A nanobody on a tetratricopeptide repeat protein: sixteen replacements at one interface

The target was a tetratricopeptide repeat protein from Planctomycetota, and the sequence used may be only one domain of it: MSEIETLVAQQKWKRAQALLQRELLSSPTDHWVWFTLSLTYYEQKQYEQALECSKRAVQLQPDCPLALWHYAGALSMTGREEAAVAIWTVLLEMDIKQVAHGDCGEGMDWALRLINDVQYRLGRYFQRRGKTDLACAAFEKYLHNRAHGVESTYDQRPVKAYLAGTRVAR

The binder was a nanobody of 117 residues, which began as: QVQLVESGGGLVQAGDSLRLSCAASGRGVRHYPMGWFRQAPGKERERVASIGVLGDFTDYADSVKGRFTISRDNAKRTLYLQMNTLKPEDTAVYYCAAEDILGDLYWGQGTQVTVSS

This is the structural model for those sequences.
Amino acid sequence: MSEIETLVAQQKWKRAQALLQRELLSSPTDHWVWFTLSLTYYEQKQYEQALECSKRAVQLQPDCPLALWHYAGALSMTGREEAAVAIWTVLLEMDIKQVAHGDCGEGMDWALRLINDVQYRLGRYFQRRGKTDLACAAFEKYLHNRAHGVESTYDQRPVKAYLAGTRVAR
Amino acid sequence: QVQLVESGGGLVQAGDSLRLSCAASGRGVRHYPMGWFRQAPGKERERVASIGVLGDFTDYADSVKGRFTISRDNAKRTLYLQMNTLKPEDTAVYYCAAEDILGDLYWGQGTQVTVSS
């Protein structure tokens, strides 16, 4: 595991960022460096900078699931949520084996979690916009996956509460 | 390599209805937000209506709200504009547009709609 990867795992965002900025001097077309730099900006709430970096990563490798994920996150946080939805739908249509084992892939458990996190983000998007049927459909897929051992970075309790309140879950 | 081809324009009377279609082709176009724009002679192109990827979000120019309806059929890769209660001021070339994931816009060639009084 590289020093950058270690710092990211330890959430040492400022230190990881400094090393990534230096790495760009020798590797300016490495999409992994760009979307990882985007992550460091994103976690420091510097969303416009995260957007610039993640857009560059997608330009360099438009089929990379991590580049797409970071770009959609930055779009969402900078008020371009409809653009984020477009990318989330691209991610949902990708072959899961390609997500898991393709460029920048980290295995099947990781890929399933990534796709389930997309389901959660879509559900929240529809919920905020009052699209109850669509929100429920996305959240039901999310909870189905959780019930079958697929993880997520997002807590399922608010999802269960929402579905109970809409009566669609029954 | 997105291509957009509009159809359904023509000459109609005020009060008539007309339905425009846009056939979309190219890799990934079903994932793109889309919209209708129009340009009358001597005027700038203006947004008429837009629709999100999943058809869940639509937005309309004030001048057409309640009269025009945008919809899409992703299985057919077709965008529609139902135009009811047409007025002479709706006379324009109507353009289909799509926005890719990087924010780049693609345009069709346009279809003429002429509304006589």
């Amino acid at each position: 595991m590289s020093e950058i990867e270690t710092l990211v795992a330890q959430q040492k965002w400022k230190r990881a960022q400094a090393l990534l900025q230096r790495e760009l001097l020798s590797s300016p077309t490495d999409h992994w460096v760009w979307f990882t730099l985007s992550l460091t900006y994103y976690e420091q709430k510097q969303y416009e900078q995260a957007l610039e970096c993640s857009k560059r990563a997608v330009q360099l490798q438009p089929d990379c699931p991590l580049a797409l994920w970071h770009y959609a996150g930055a779009l969402s946080m900078t008020g371009r949520e409809e653009a984020a939805v477009a990318i989330w739908t691209v991610l949902l249509e990708m072959d899961i084996k390609q997500v898991a084992h393709g460029d920048c892939g980290e295995g099947m458990d990781w890929a399933l979690r990534l796709i389930n996190d997309v389901q959660y983000r879509l559900g929240r998007y529809f919920q905020r916009r009052g699209k109850t049927d669509l929100a429920c459909a996305a959240f039901e897929k999310y909870l189905h996956n959780r019930a079958h051992g697929v993880e997520s970075t997002y807590d399922q309790r608010p999802v269960k509460a929402y579905l109970a309140g809409t009566r669609v879950a029954r | 390599q997105v291509q957009l081809v509009e159809s359904g324009g023509g000459l109609v009377q005020a009060g008539d209805s007309l339905r425009l279609s846009c056939a979309a082709s190219g890799r990934g176009v079903r994932h793109y937000p889309m919209g209708w724009f129009r340009q009358a002679p001597g005027k700038e192109r203006e947004r008429v209506a837009s629709i999100g990827v999943l058809g869940d979000f639509t937005d309309y120019a004030d001048s057409v709200k309640g009269r025009f309806t945008i919809s899409r059929d992703n299985a057919k890769r077709t965008l529609y504009l139902q135009m009811n209660t047409l007025k002479p001021e709706d006379t324009a070339v109507y353009y289909c547009a799509a926005e890719d994931i990087l924010g780049d816009l693609y345009w069709g060639q346009g279809t003429q709609v002429t509304v006589s009084s």

Residues in both chains are numbered sequentially, so the nanobody numbers do not follow an antibody scheme. Structures and binding effects alike were computed, with a model judging each interface, and nothing was measured.

The site lay mostly on helices of the target. It offered greasy surface (Val58, Val85, Ala86, Ile87, Phe126), aromatic rings at Tyr71 and Tyr125, and charged residues of both signs: Glu82 and Glu93, but also Lys55, Arg80, Arg129 and Lys131. In the starting model, CDR1 of the nanobody faced Glu93 and Thr89, with Arg30 in a salt bridge and His31 in hydrogen bonds. CDR2 covered the region from Ala86 to Phe126 and Lys131. CDR3 placed Ile101 and Leu102 near Ile87, Val58 and Tyr71. This nanobody was the first reference, and each mutant was compared with the best design so far.

The first mutant carried Leu102Asp, in CDR3, and its predicted affinity fell sharply. In the reference, Leu102 nestled against the target's Val58, Gln59 and Tyr71, while its backbone hydrogen-bonded to Lys55. The model found no reliable placement for Asp102. A likely reason is that a charged side chain suits this largely nonpolar contact poorly. The reference stayed as it was.

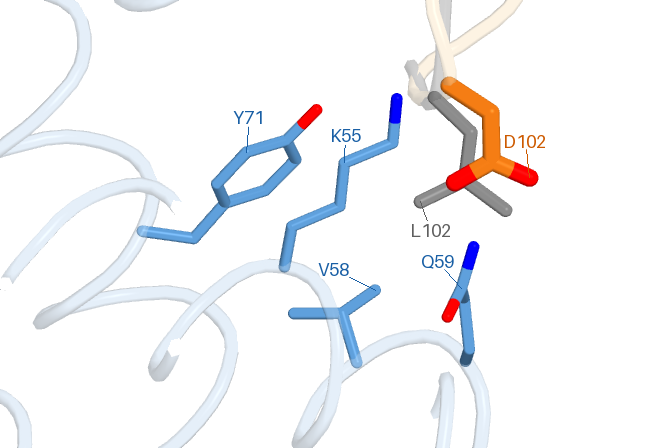
Close-up of Leu102Asp laid onto the earlier pose, with the old side chain in gray, the new one in orange and the target's Lys55, Val58, Gln59 and Tyr71 in blue. Each close-up shows one of several predicted models, with close polar atoms joined by dashes; the text counts only contacts that most of the models share.

The next mutant had Phe57Ala, in CDR2, and it scored level with the reference. Phe57 had lain against the target's Glu82 and Arg129; Ala57 kept only the contact with Glu82, and the neighboring Asp56 lost its backbone hydrogen bond to Lys131. Since removing a whole ring changed so little, the ring was probably contributing little to the prediction. The replacement was not carried forward.

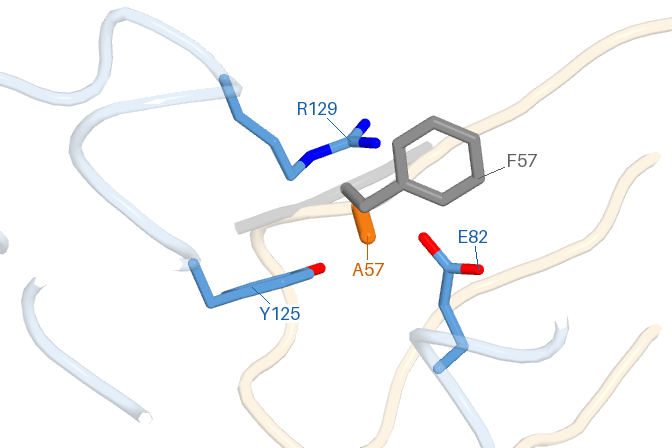
Close-up of Phe57Ala with the target's Glu82, Tyr125 and Arg129.

In CDR1, His31Ile was then tried, and the mutant was predicted to bind far more weakly. His31 had hydrogen-bonded to the target's Thr89 and Glu93 and also touched Val90. No trustworthy pose emerged for Ile31. Isoleucine's side chain cannot form hydrogen bonds, which may be what this polar pair of target residues missed. The reference was kept.

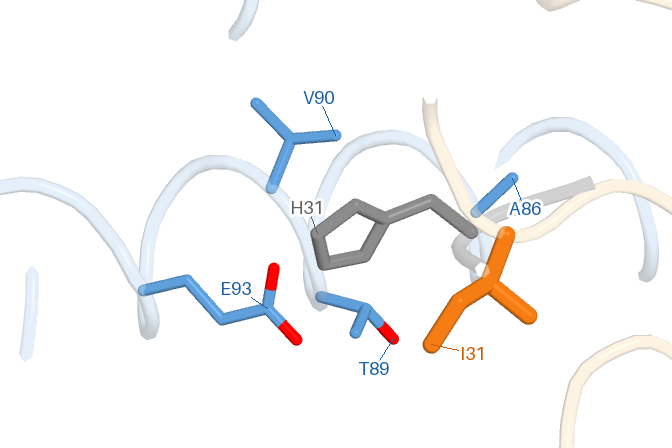
Close-up of His31Ile with the target's Ala86, Thr89, Val90 and Glu93.

Leu105Met, near the end of CDR3, had essentially no predicted effect. Neither the leucine nor the methionine made a lasting contact with the target, so a neutral result is unsurprising for an exchange of one nonpolar side chain for another. The reference did not change.

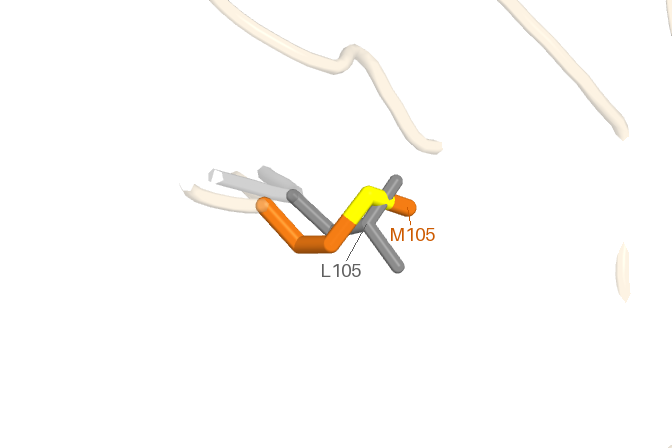
Close-up of Leu105Met, with no target residue near enough to be drawn.

Arg30His, in CDR1, had a clearly positive predicted effect, and the mutant became the new reference. Arg30 had formed a salt bridge with the target's Glu93; His30 made a hydrogen bond to the same residue. The contacts alone do not explain the gain, since one polar link simply took the place of another. They show only that histidine could still serve Glu93 here.

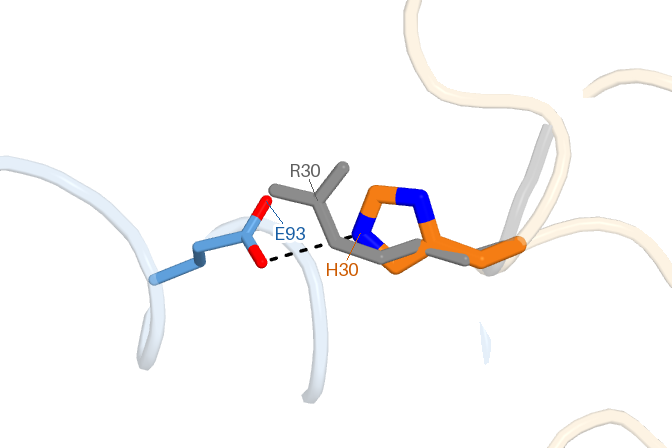
Close-up of Arg30His with the target's Glu93.

On that background, Asp56Glu in CDR2 was predicted to bind more tightly, and it too was carried forward. Asp56 had held the target's Lys131 through a backbone hydrogen bond. Glu56 kept that bond and also lay against Tyr125 and Phe126. Nearby, the nanobody's Arg27 gained a salt bridge with Asp63 and Val53 gained contact with Thr89, while Leu54 lost Val85. The longer side chain, still negatively charged, probably helped by reaching more of the target.

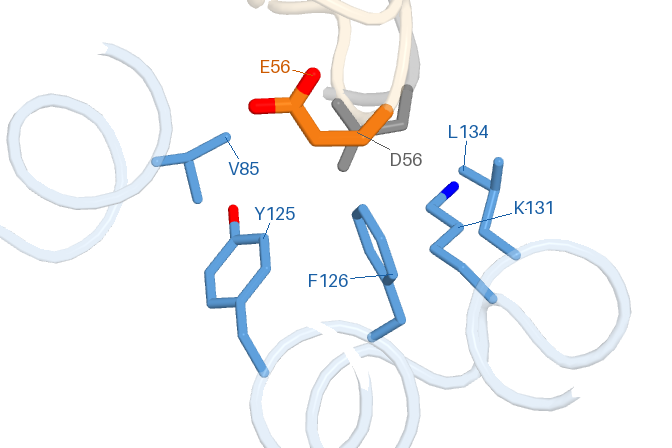
Close-up of Asp56Glu with the target's Val85, Tyr125, Phe126, Lys131 and Leu134.

Position 31 was revisited with His31Phe, and the mutant scored far below the reference. Phe31 still rested on the target's Thr89, Val90 and Glu93, but the hydrogen bonds His31 had made to Thr89 and Glu93 were gone. His30 also lost its hydrogen bond to Glu93, and Leu54 its contact with Thr89. Packing was retained while polar bonding was not, which suggests that the bonding mattered. The reference was unchanged.

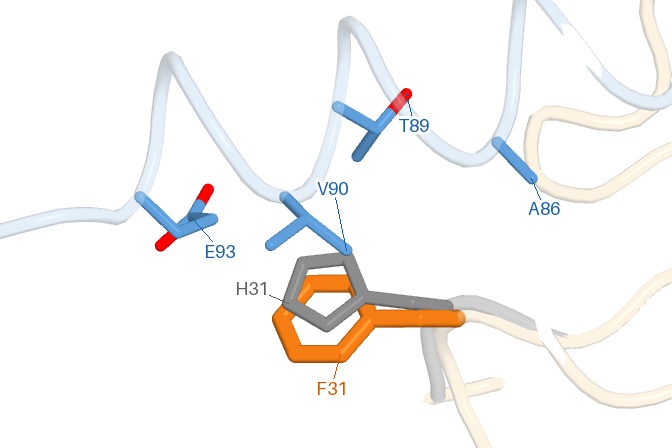
Close-up of His31Phe with the target's Ala86, Thr89, Val90 and Glu93.

With Glu56Tyr, in CDR2, predicted affinity fell. Tyr56 touched the target's Phe126 and Leu134 but gave up Tyr125 and the backbone hydrogen bond to Lys131. Leu54 regained Val85, and Phe57 exchanged Glu82 for Tyr125 and Phe126. These new nonpolar contacts did not make up the difference, perhaps because the negative charge near Lys131 had been lost. Glu56 remained in the reference.

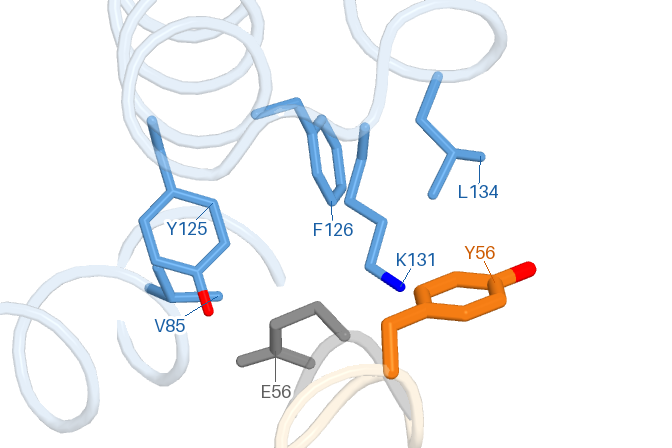
Close-up of Glu56Tyr with the target's Val85, Tyr125, Phe126, Lys131 and Leu134.

Leu102Asn returned to CDR3, and its predicted effect was strongly negative. Leu102 at this stage sat against the target's Lys55, Val58, Gln59 and Tyr71, with its backbone bonded to Lys55; Asn102 could not be placed with confidence. Asparagine is polar but uncharged, so polarity alone may be enough to spoil this contact. The mutant was set aside.

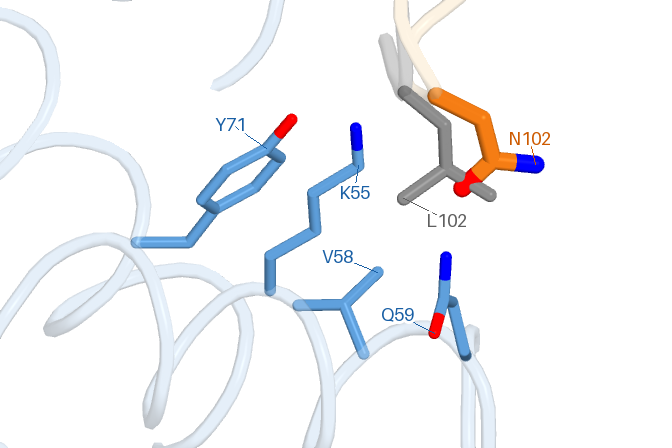
Close-up of Leu102Asn with the target's Lys55, Val58, Gln59 and Tyr71.

Two CDR2 replacements were then combined, Glu56Leu and Phe57Gln, and the double mutant was predicted to bind more weakly. Leu56 kept contact with the target's Tyr125 and Phe126 and lay against Lys131, but the backbone hydrogen bond to Lys131 disappeared. Gln57 stayed on Glu82 and gained a hydrogen bond to Arg129. Val53 and Leu54 both moved onto Val85, with Val53 leaving Thr89. Loss of the acid at 56 may have contributed, but the pair cannot be separated. The reference stood.

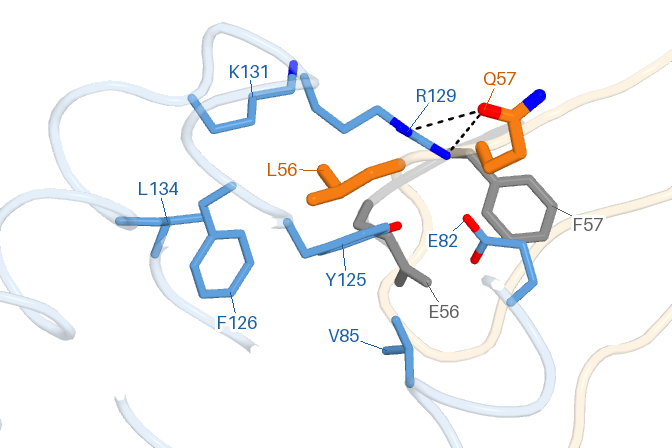
Close-up of Glu56Leu and Phe57Gln with the target's Glu82, Val85, Tyr125, Phe126, Arg129, Lys131 and Leu134.

Another double mutant joined His30Ala in CDR1 to Glu56Lys in CDR2, and it scored far below the reference. His30 had hydrogen-bonded to and packed against the target's Glu93, while Glu56 had touched Tyr125 and Phe126 and held Lys131 through its backbone. Neither new side chain settled into a dependable position. Lysine at 56 would bring positive charge toward Lys131, a plausible source of repulsion, although the share due to each replacement is unknown. Neither was kept.

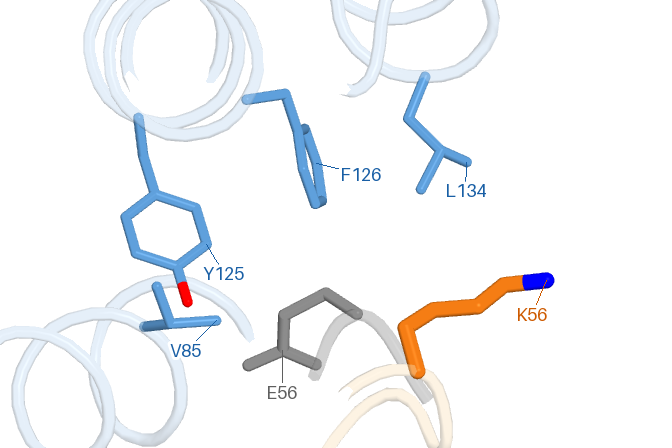
Close-up of Glu56Lys with the target's Val85, Tyr125, Phe126 and Leu134.

Val53Met, in CDR2, was also predicted to bind much more weakly. Val53 had fitted against the target's Ala86 and Thr89, both small residues; for Met53 the model gave no pose worth trusting. Methionine is nonpolar too, so its greater length, rather than its polarity, may have been the difficulty. The reference retained valine.

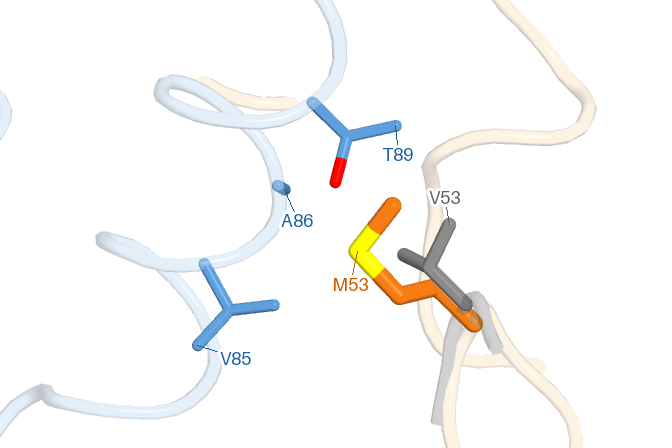
Close-up of Val53Met with the target's Val85, Ala86 and Thr89.

For Glu56Asn the predicted loss was again large. Asn56 only grazed the target's Tyr125, Phe126, Lys131 and Leu134, and the backbone hydrogen bond to Lys131 was lost. Leu54 picked up Val85 as Val53 let go of Thr89. Asparagine is shorter than glutamate and carries no charge, and either difference could have weakened this corner. Glu56 was retained.

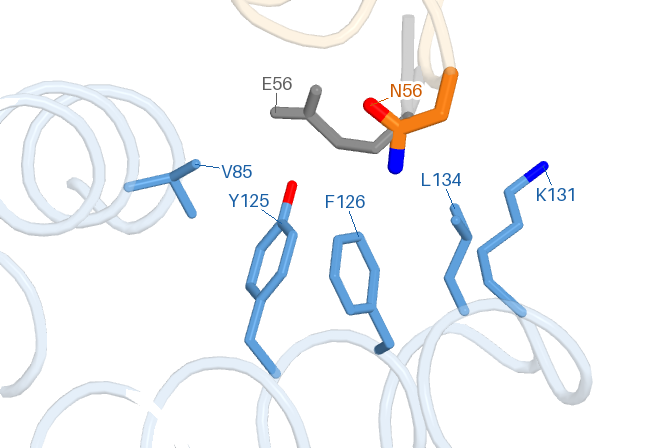
Close-up of Glu56Asn with the target's Val85, Tyr125, Phe126, Lys131 and Leu134.

Pro33Leu in CDR1 and Phe57Tyr in CDR2 were tried together, and predicted affinity rose clearly, making this double mutant the new reference. Pro33 had made only slight contact with the target's Ala86, whereas Leu33 lay against Glu82 and Ala83. Tyr57 stayed on Glu82, as Phe57 had. The salt bridge from Arg27 to Asp63 was lost. The added contact from Leu33 may have helped, but the gain belongs to the pair.

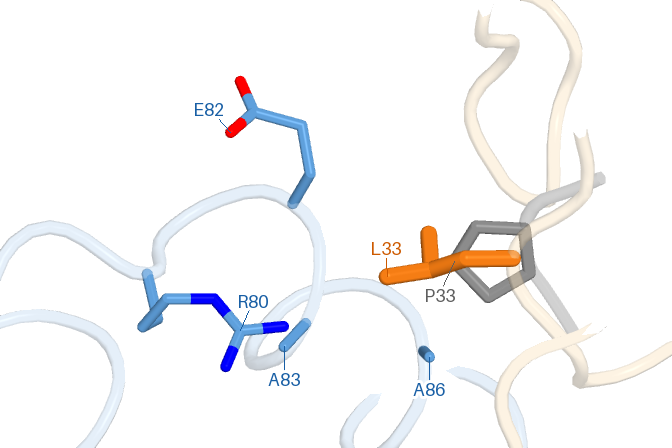
Close-up of Pro33Leu with the target's Arg80, Glu82, Ala83 and Ala86.

Leu54Asn in CDR2 was paired with Glu99Trp in CDR3, and the predicted effect was strongly negative. Leu54 had covered the target's Thr89 and Phe126, and Glu99 had formed a salt bridge with Arg80. Neither replacement gave a credible pose. The pair removed both a nonpolar contact and a charge pairing, so either could have been responsible. The reference was not altered.

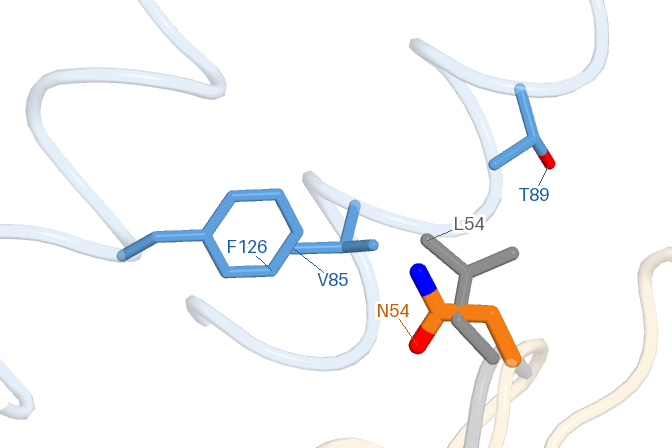
Close-up of Leu54Asn laid onto the earlier pose, with the target's Val85, Thr89 and Phe126.

His31Phe was tested again, now alongside Glu56Thr, and the mutant scored below the reference. Phe31 kept its contacts with the target's Thr89, Val90 and Glu93 but not the hydrogen bonds to Thr89 and Glu93. Thr56 merely skimmed Tyr125, Phe126, Lys131 and Leu134, where Glu56 had packed against the first two. His30 and Leu54 also lost contact with Glu93 and Thr89, respectively. The missing hydrogen bonds offer one likely reason, though the two replacements were not separated. The reference was left in place.

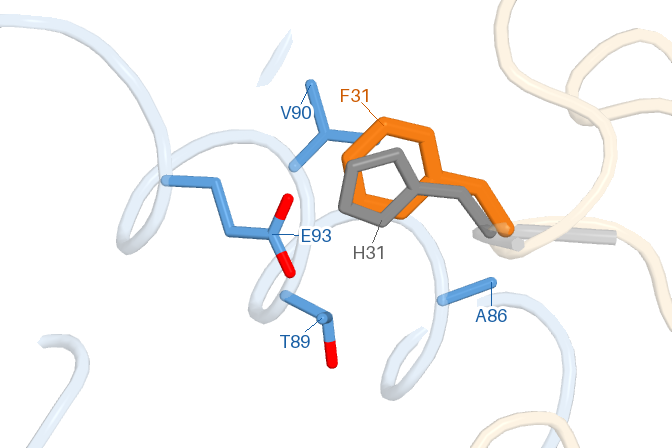
Close-up of His31Phe with the target's Ala86, Thr89, Val90 and Glu93.

The best design overall was therefore the mutant that added Pro33Leu and Phe57Tyr to Arg30His and Asp56Glu. It was predicted to bind far more tightly than the starting nanobody, through an interface modelled with confidence: QVQLVESGGGLVQAGDSLRLSCAASGRGVHHYLMGWFRQAPGKERERVASIGVLGEYTDYADSVKGRFTISRDNAKRTLYLQMNTLKPEDTAVYYCAAEDILGDLYWGQGTQVTVSS

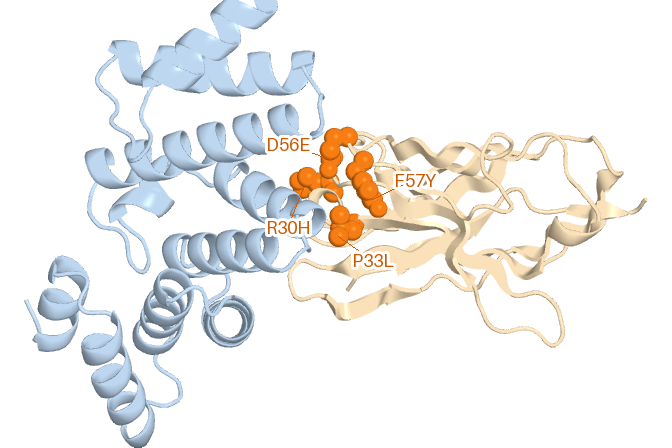
The whole final complex, with the target in pale blue, the nanobody in pale orange and the side chains that differ from the start as orange spheres.

What this target wants, as far as the predictions show, is a nonpolar core bordered by well-placed polar groups. In CDR3, they favor leucine at 102, against Val58 and Gln59; aspartate and asparagine both fared far worse. In CDR2, they favor compact valine at 53, beside Ala86 and Thr89, over the longer methionine. Leucine at 54 and glutamate at 99 appear worth keeping, for Phe126 and Arg80 respectively, but they were only replaced together.

Around Glu93, the predictions favor histidine at both 30 and 31. At 31, nonpolar substitutes did poorly even when packing survived, so a side chain able to hydrogen-bond seems to be needed. At 30, histidine surpassed arginine, for reasons the contacts leave open.

At 56, near Tyr125, Phe126 and Lys131, glutamate was favored over aspartate. Tyrosine and asparagine lost ground on their own, as did leucine, lysine and threonine in combinations, so a long acidic side chain is the safest choice and a positive one looks risky. Position 57 was more forgiving: alanine matched phenylalanine, and tyrosine belonged to a favorable pair. Leucine at 33 shared in that same gain, so its own worth is unsettled. Position 105, away from the target, offered no evident leverage.